Scientist: A phenylalanine on one helix of this target has several nanobody side chains gathered around it. What protein is this?

Colleague: A plasmid maintenance system antidote protein from Selenomonas, or possibly one domain of it. All structures and binding changes here are computed predictions, with no lab measurement behind them.

Scientist: The target reads: MVRSKNTIATPPGATIREQLEDRGMTQKNFALRMNLSEKHVSQLINGDVRLTPEIAERLEMVLGIPASFWNNLEAIYQEKLAKVKD

The starting nanobody, numbered sequentially along its chain, reads: QVQLVESGGGLVQAGGSLRLSCAASERTDDIHTMGWFRQAPGKEREFVAAIILIIGYTDYADSVKGRFTISRDNNKNTISLQMNSLKPEDTAVYYCAASLRLSPKLRESRVDHWGQGTQVTVSS

This is the structural model for those sequences.
């Protein structure tokens, strides 16, 4: 177990969930718009799968938030996750 | 306890400029998004601009795009709002806001800490 106080990894999915809540969009409707299964959406939100550049582009189309934002958040998450695994 | 302190408000003629600053009273790594809201007399408080501190991602209300610029300082606990080409419609109390969330679209309900506000008055 990692002992660092600042090594808690927060996935980009937390921001995705916030956006869905603010828009009143269900995960089911979001999955349809993303052309993903509900399972894949759940995994993405929980940080169980990577946020790929293709997913970042779909997020931009569906949520209007630039793909570069999502790619930057994923990069930060993967960096922090690597530290937690150590 | 985080306290946000605004400065830089005042009276300016239309077409002029002002620079607002907001400093957190103490350093905290838990604040991820900072920004500005404003409230004119008789109107609801509205979003102006925000920045996500760790990556520098900015967002602006349509009414201020191209005229206002939000920035962060080197130590991440101070932000500034450069306000150019000011209009009488920009007259309001400007509130500094801070959120513990990484919020690319900062909503009032997501604000965890508010400043006391600084008056900006733009005369014709």
């Amino acid at each position: 177990m990692v002992r660092s106080k600042n090594t808690i990894a927060t996935p980009p999915g937390a921001t995705i969930r916030e956006q869905l809540e603010d828009r009143g969009m269900t995960q089911k409707n979001f999955a349809l718009r993303m052309n993903l299964s509900e399972k894949h959406v759940s995994q993405l939100i929980n940080g169980d799968v990577r946020l790929t550049p293709e997913i970042a582009e779909r997020l931009e189309m569906v949520l209007g938030i630039p793909a570069s934002f999502w790619n930057n958040l994923e990069a930060i998450y993967q960096e922090k996750l690597a530290k937690v695994k150590d | 306890q985080v306290q946000l302190v605004e400065s830089g408000g005042g009276l300016v003629q239309a077409g002029g400029s002002l620079r607002l600053s907001c400093a957190a009273s103490e350093r905290t790594d838990d604040i991820h998004t900072m920004g500005w809201f404003r409230q004119a007399p008789g109107k609801e408080r509205e979003f102006v601009a925000a920045i996500i501190l760790i990556i520098g991602y900015t967002d602006y209300a349509d009414s201020v795009k191209g005229r206002f610029t939000i920035s962060r300082d080197n130590n991440k606990n101070t932000i500034s709002l450069q306000m150019n080409s000011l209009k009488p419609e920009d007259t309001a109390v400007y509130y500094c806001a801070a959120s513990l969330r990484l919020s690319p679209k900062l909503r009032e309900s997501r604000v965890d800490h508010w400043g006391q506000g600084t008056q900006v008055t733009v005369s014709s």

How do they meet?

Colleague: That phenylalanine is the target's Phe69, part of a hydrophobic patch with Ile65, Pro66 and Ile76. Nearby, Glu18, Glu21 and Asp22 form an acidic strip. The binder's CDR2 loop lies on the patch, and CDR3 spans both. Each step makes a mutation in the template, meaning the best binder so far.

Scientist: Arg110 in CDR3 rests on the target's Glu18 and forms salt bridges with Glu18, Glu21 and Asp22. Suppose we swap in Arg110→Trp. Would that be an upgrade?

Colleague: No, a large predicted downgrade. The model cannot place this variant with confidence. Tryptophan brings bulk without positive charge, which probably suits the acidic strip poorly.

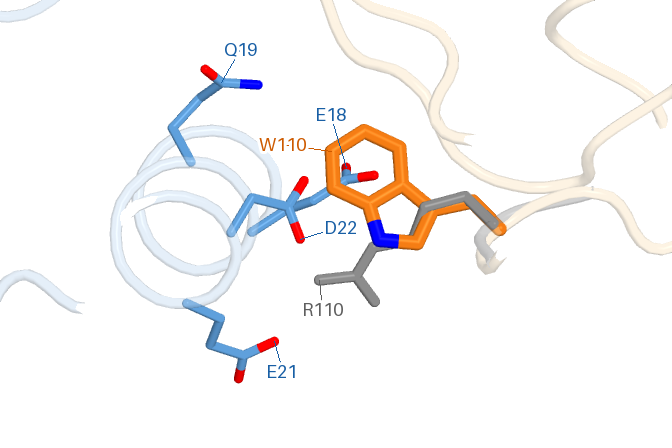
Arg110→Trp laid onto the earlier pose near the target's Glu18, Gln19, Glu21 and Asp22, with the old side chain gray, the new one orange and target residues blue. Each close-up shows one of several predicted models, with close polar atoms joined by dashes; a bond that most other predictions lack is treated as absent in the text.

Scientist: Does Arg110→Leu, replacing the same salt-bridging arginine, represent an improvement?

Colleague: No, a severe regression in the prediction, again without a reliable pose. Leucine is slimmer, but presumably just as unable to pair with carboxylates.

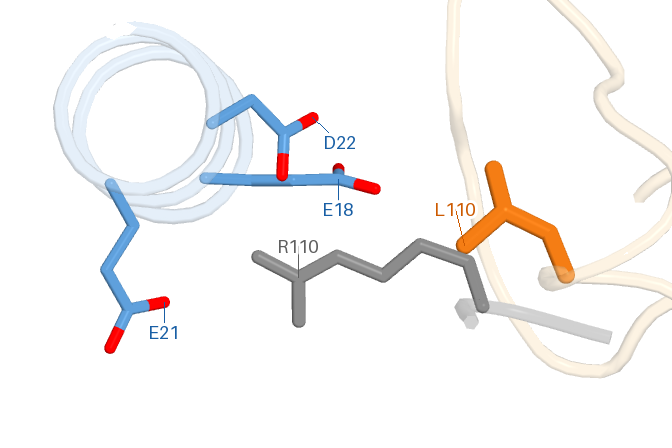
Arg110→Leu beside the target's Glu18, Glu21 and Asp22.

Scientist: Ser103 in CDR3 hydrogen-bonds to the target's Glu18. What would you expect from Ser103→Leu?

Colleague: Expect much weaker binding. No dependable pose emerges, so any reason is tentative, but leucine may be too big for the space beside Glu18.

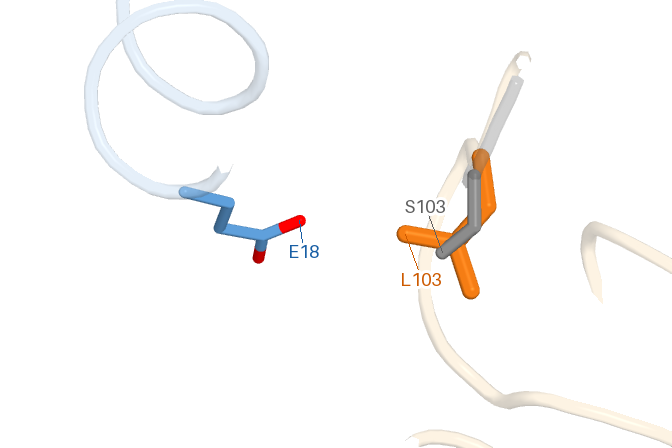
Ser103→Leu beside the target's Glu18.

Scientist: Tyr57 in CDR2 lies against the target's Pro66 and Phe69. Would Tyr57→Gln be an upgrade?

Colleague: No, a steep predicted downgrade, with the binder's placement left uncertain. An aromatic ring offers a broad face to proline and phenylalanine, and a flexible polar amide likely cannot substitute.

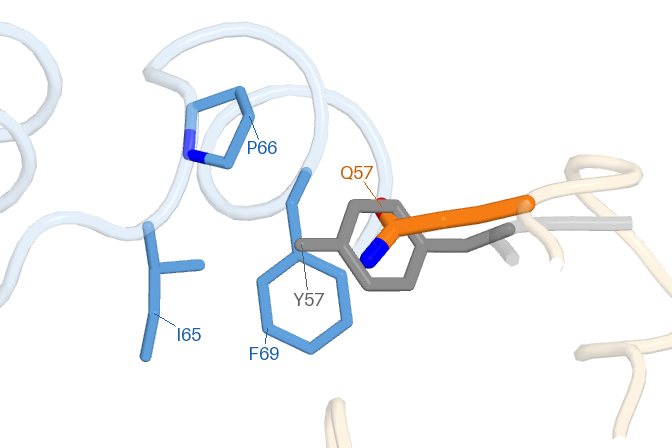
Tyr57→Gln with the target's Ile65, Pro66 and Phe69.

Scientist: Ile52, also in CDR2, presses against the target's Phe69. Is Ile52→Thr an improvement?

Colleague: Yes, a predicted improvement, and it becomes the template. Thr52 only grazes Phe69, but the binder's Ile55 now reaches the target's Asn72 and Leu73, and the binder's Leu102 also meets Leu73. The smaller side chain may let its neighbors settle onto the helix.

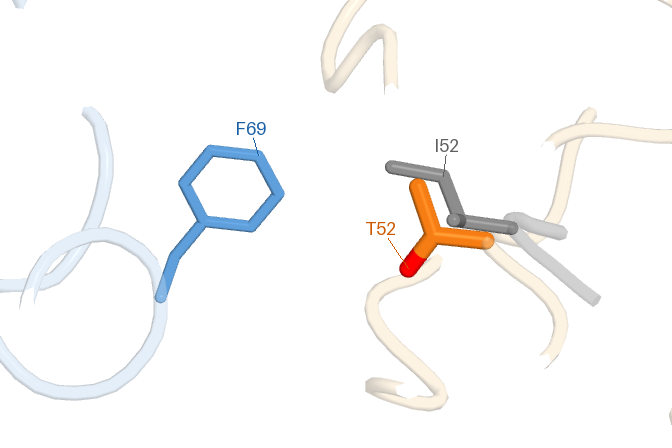
Ile52→Thr beside the target's Phe69.

Scientist: In this template, Arg110 still bridges to the target's acidic strip. What should we expect from Arg110→Gly?

Colleague: Expect weaker binding, likely. Gly110 makes no lasting contact with the target. Since glycine adds no bulk, the missing arginine itself seems to be costly.

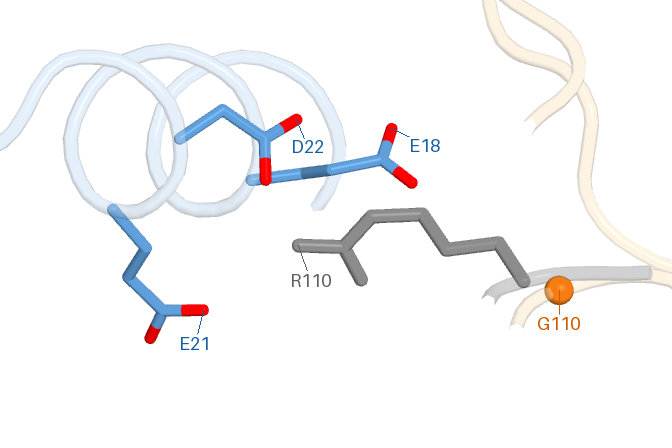
Arg110→Gly with the target's Glu18, Glu21 and Asp22.

Scientist: His32 in CDR1 just brushes the target's Lys80. Suppose we try His32→Leu. An upgrade?

Colleague: No, more of a wash in the prediction, so the template stays. Leu32 has no consistent partner. The binder's Lys105 gains contact with the target's Ile65, while the binder's Ile55 leaves Asn72 and Ile76. Position 32 looks peripheral.

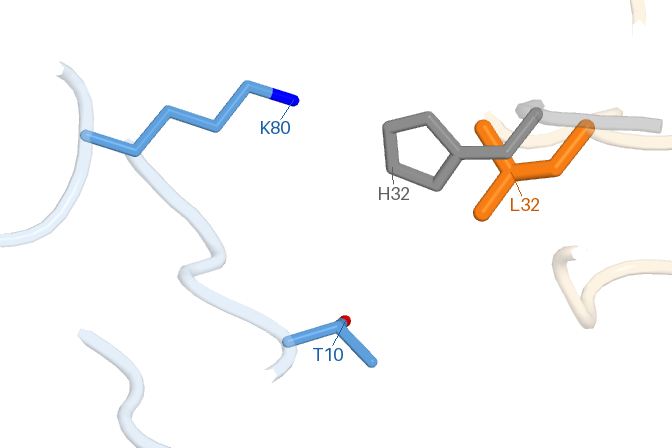
His32→Leu with the target's Thr10 and Lys80.

Scientist: Arg107 in CDR3 leans on the target's Asp22 and forms a salt bridge with it. Does Arg107→Gln improve matters?

Colleague: No, the model predicts a regression. Gln107 still rests on Asp22, but the salt bridge is gone, suggesting that the charge contributes beyond simple touch.

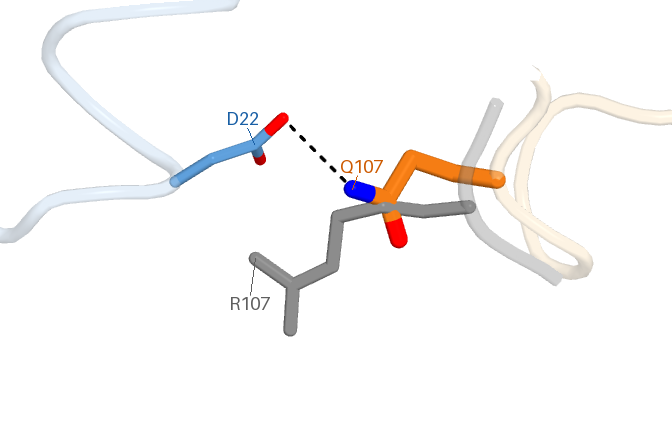
Arg107→Gln beside the target's Asp22.

Scientist: Arg101 in CDR3 lies along the target's Glu18 and pairs with its charge. What would Arg101→Leu do?

Colleague: Expect weaker binding. Leu101 touches the target's Ala14 and Glu18, and the binder's Asp30 picks up the target's Ile8. That extra packing apparently does not repay the lost salt bridge.

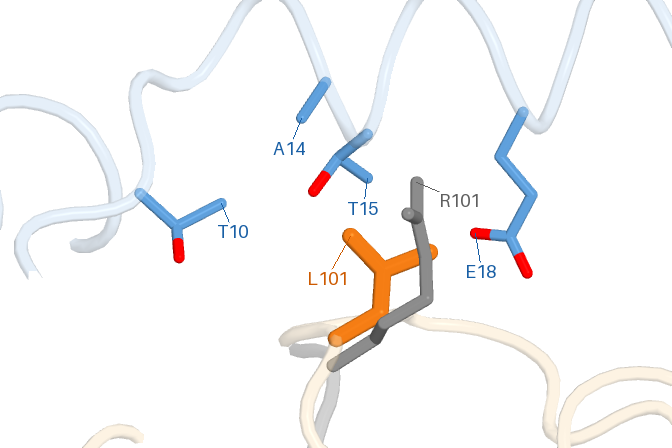
Arg101→Leu with the target's Thr10, Ala14, Thr15 and Glu18.

Scientist: Back to Ser103 and its hydrogen bond to the target's Glu18. Would Ser103→Tyr be an upgrade?

Colleague: No, a major predicted downgrade. Tyr103 lies against Glu18 without that bond, and the binder's Leu102 loses its backbone hydrogen bond to the target's Thr15. The ring probably wedges the loop away.

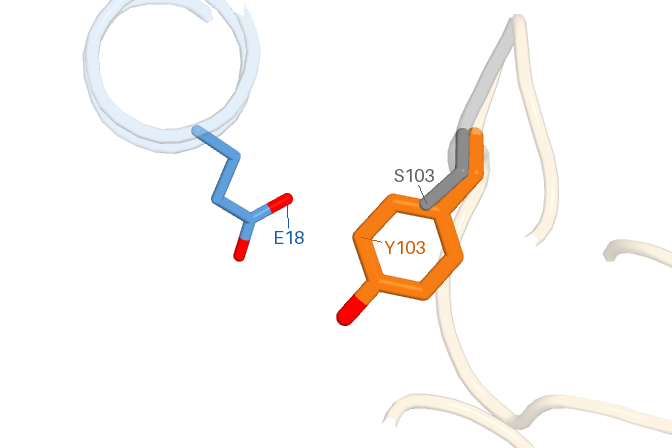
Ser103→Tyr beside the target's Glu18.

Scientist: Pro104 in CDR3 nestles among the target's Thr15, Ile65 and Phe69. Is Pro104→Leu an improvement?

Colleague: No, a sharp predicted regression. Leu104 keeps those partners and adds Gln19, yet the binder's Tyr57 comes off the target's Pro66, and its Arg107 stops packing against Asp22. Proline's compact ring restrains the backbone, which may help the rest of the interface line up.

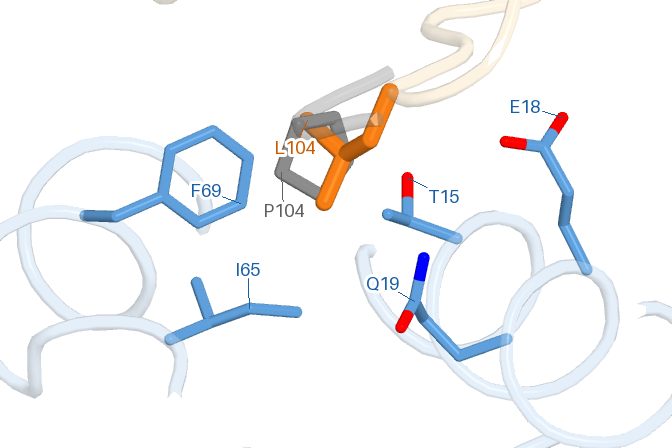
Pro104→Leu among the target's Thr15, Glu18, Gln19, Ile65 and Phe69.

Scientist: Leu102 in CDR3 touches the target's Leu73, and its backbone bonds to Thr15. What do you expect from Leu102→Val?

Colleague: Expect stronger binding, probably, and this becomes the template. Val102 keeps both interactions and also meets Phe69, though the binder's Ile55 lets go of the target's Ile76. A shorter, beta-branched side chain seems to fit the patch more snugly.

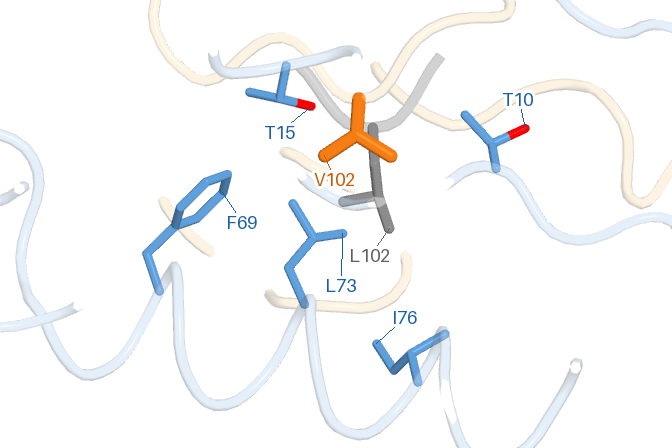
Leu102→Val with the target's Thr10, Thr15, Phe69, Leu73 and Ile76.

Scientist: Next door, Ser103 still bonds to the target's Glu18. Suppose we swap in Ser103→Ala. An upgrade?

Colleague: Yes, a predicted upgrade, carried forward as the template. Ala103 has no steady contact of its own. However, the binder's Arg101 gains packing on Glu18, its Pro104 meets the target's Gln19, and its Lys105 forms a backbone hydrogen bond with Gln19. Taken with leucine and tyrosine, this suggests that smallness matters more here than the hydroxyl.

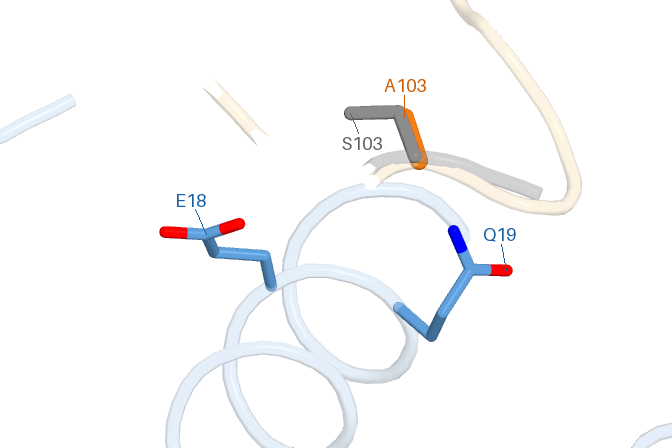
Ser103→Ala with the target's Glu18 and Gln19.

Scientist: Ser109 in CDR3 only skims the target's Asp22. Does Ser109→Asp represent an improvement?

Colleague: No, a large computed regression. Asp109 finds no stable partner and the binder shifts. Its Ile54 trades the target's Ile76 for Leu73 and its Arg107 gains a salt bridge to Asp22, but its Val102 leaves Phe69 and its Pro104 leaves Thr15. Repulsion from the acidic strip is a plausible cause.

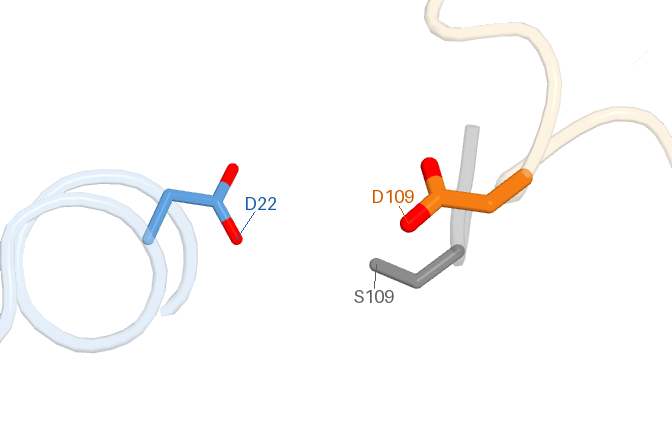
Ser109→Asp near the target's Asp22.

Scientist: Pro104 now sits among the target's Thr15, Gln19, Ile65 and Phe69. What would you expect from Pro104→Ile?

Colleague: Expect far weaker binding. Ile104 keeps those neighbors and reaches the target's Trp70, while the binder's Asp29 and His32 bond to the target's Lys80. But the binder loses Tyr57's packing on Pro66, Arg101's on Glu18, and Lys105's bond to Gln19. As with leucine, a larger residue touches more locally but seems to unseat the contacts around it.

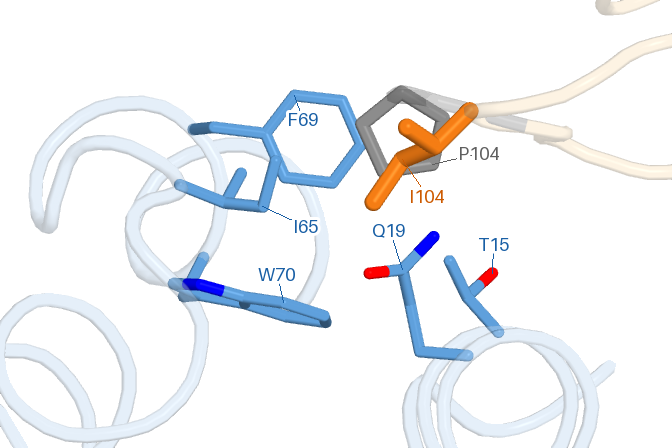
Pro104→Ile among the target's Thr15, Gln19, Ile65, Phe69 and Trp70.

Scientist: Ile54 in CDR2 rests on the target's Ile76. Would Ile54→Tyr be an upgrade?

Colleague: No, it is predicted to be a wash, and the template keeps isoleucine. Tyr54 makes only glancing contact with Ile76, so this edge of the patch may be forgiving.

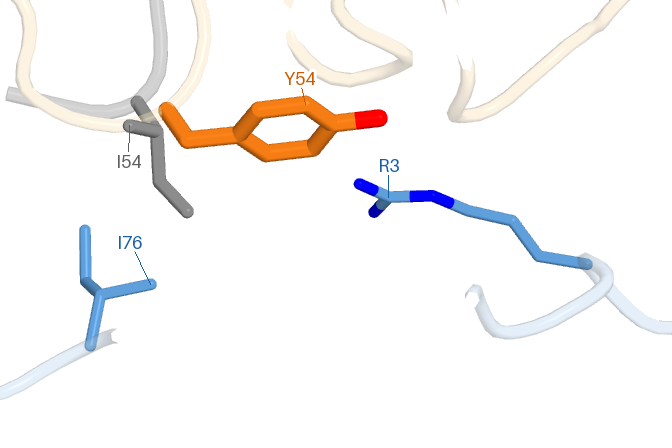
Ile54→Tyr with the target's Arg3 and Ile76.

Scientist: Arg110 now lies on the target's Glu18, bonds to its backbone, and forms salt bridges with Glu21 and Asp22. Is Arg110→His an improvement?

Colleague: No, a heavy predicted regression. His110 touches and hydrogen-bonds to Asp22 alone. The binder's Arg101 switches its salt bridge from Glu18 to Asp22, and its Val102 and Pro104 lose their holds on the target's Thr15. Histidine is likely too short and too seldom charged to span the strip.

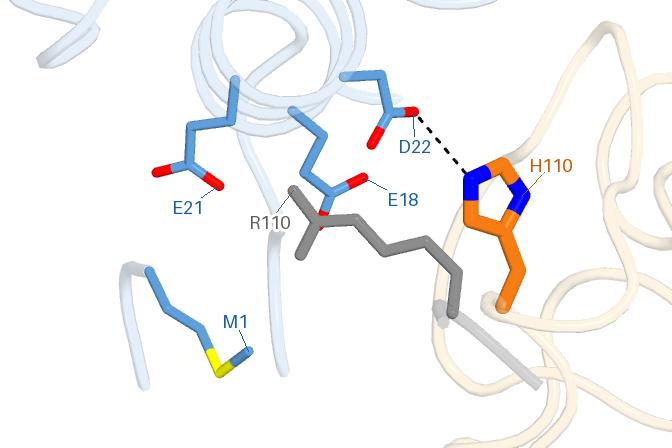
Arg110→His with the target's Met1, Glu18, Glu21 and Asp22.

Scientist: And what would you expect from Arg110→Asp, against those same acidic partners?

Colleague: Expect much weaker binding. Asp110 puts negative charge close to the target's Asp22, and the pose moves. The binder's Arg107 gains a salt bridge to Asp22, but its Val102 loses the bond to Thr15, and its Pro104 leaves Thr15 and Gln19. Repulsion probably compounds the loss of arginine.

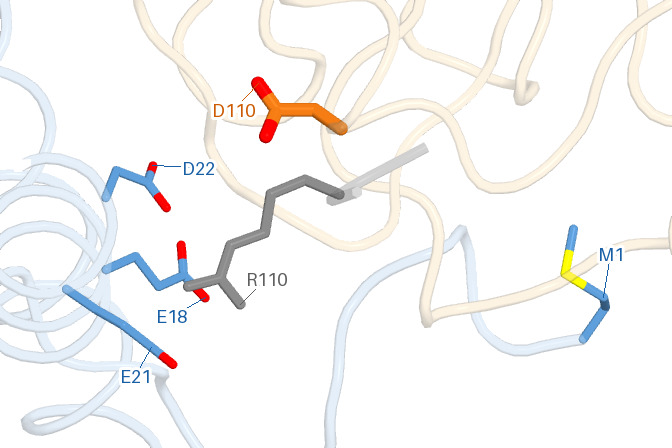
Arg110→Asp with the target's Met1, Glu18, Glu21 and Asp22.

Scientist: Which design comes out best overall?

Colleague: The one carrying Ile52→Thr, Leu102→Val and Ser103→Ala. It has a confidently modelled interface and is predicted to bind far better than the start. Its sequence is: QVQLVESGGGLVQAGGSLRLSCAASERTDDIHTMGWFRQAPGKEREFVAAITLIIGYTDYADSVKGRFTISRDNNKNTISLQMNSLKPEDTAVYYCAASLRVAPKLRESRVDHWGQGTQVTVSS

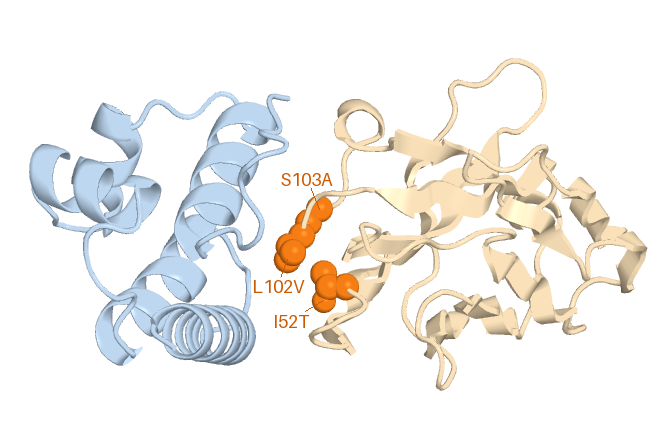
The whole final complex, with the target pale blue, the binder pale orange and side chains that differ from the start as orange spheres.

Scientist: So what does this target want from a binder?

Colleague: The predictions favor long, positively charged side chains facing its Glu18, Glu21 and Asp22, supplied by the binder's Arg101, Arg107 and Arg110. Around the target's Phe69, they favor the binder's aromatic Tyr57, compact Pro104 and short hydrophobic Val102, with Ile55 alongside. The backbone at binder positions 102 and 105 bonds to the target's Thr15 and Gln19, and smaller residues at binder positions 52 and 103 appear to let their neighbors close in.

They disfavor replacing those arginines, putting acids at binder positions 109 or 110, trading the ring at 57 for an amide, and adding bulk at 103 or 104. On this target, a side chain that touches more can still lower predicted binding, apparently by displacing the rest of the interface.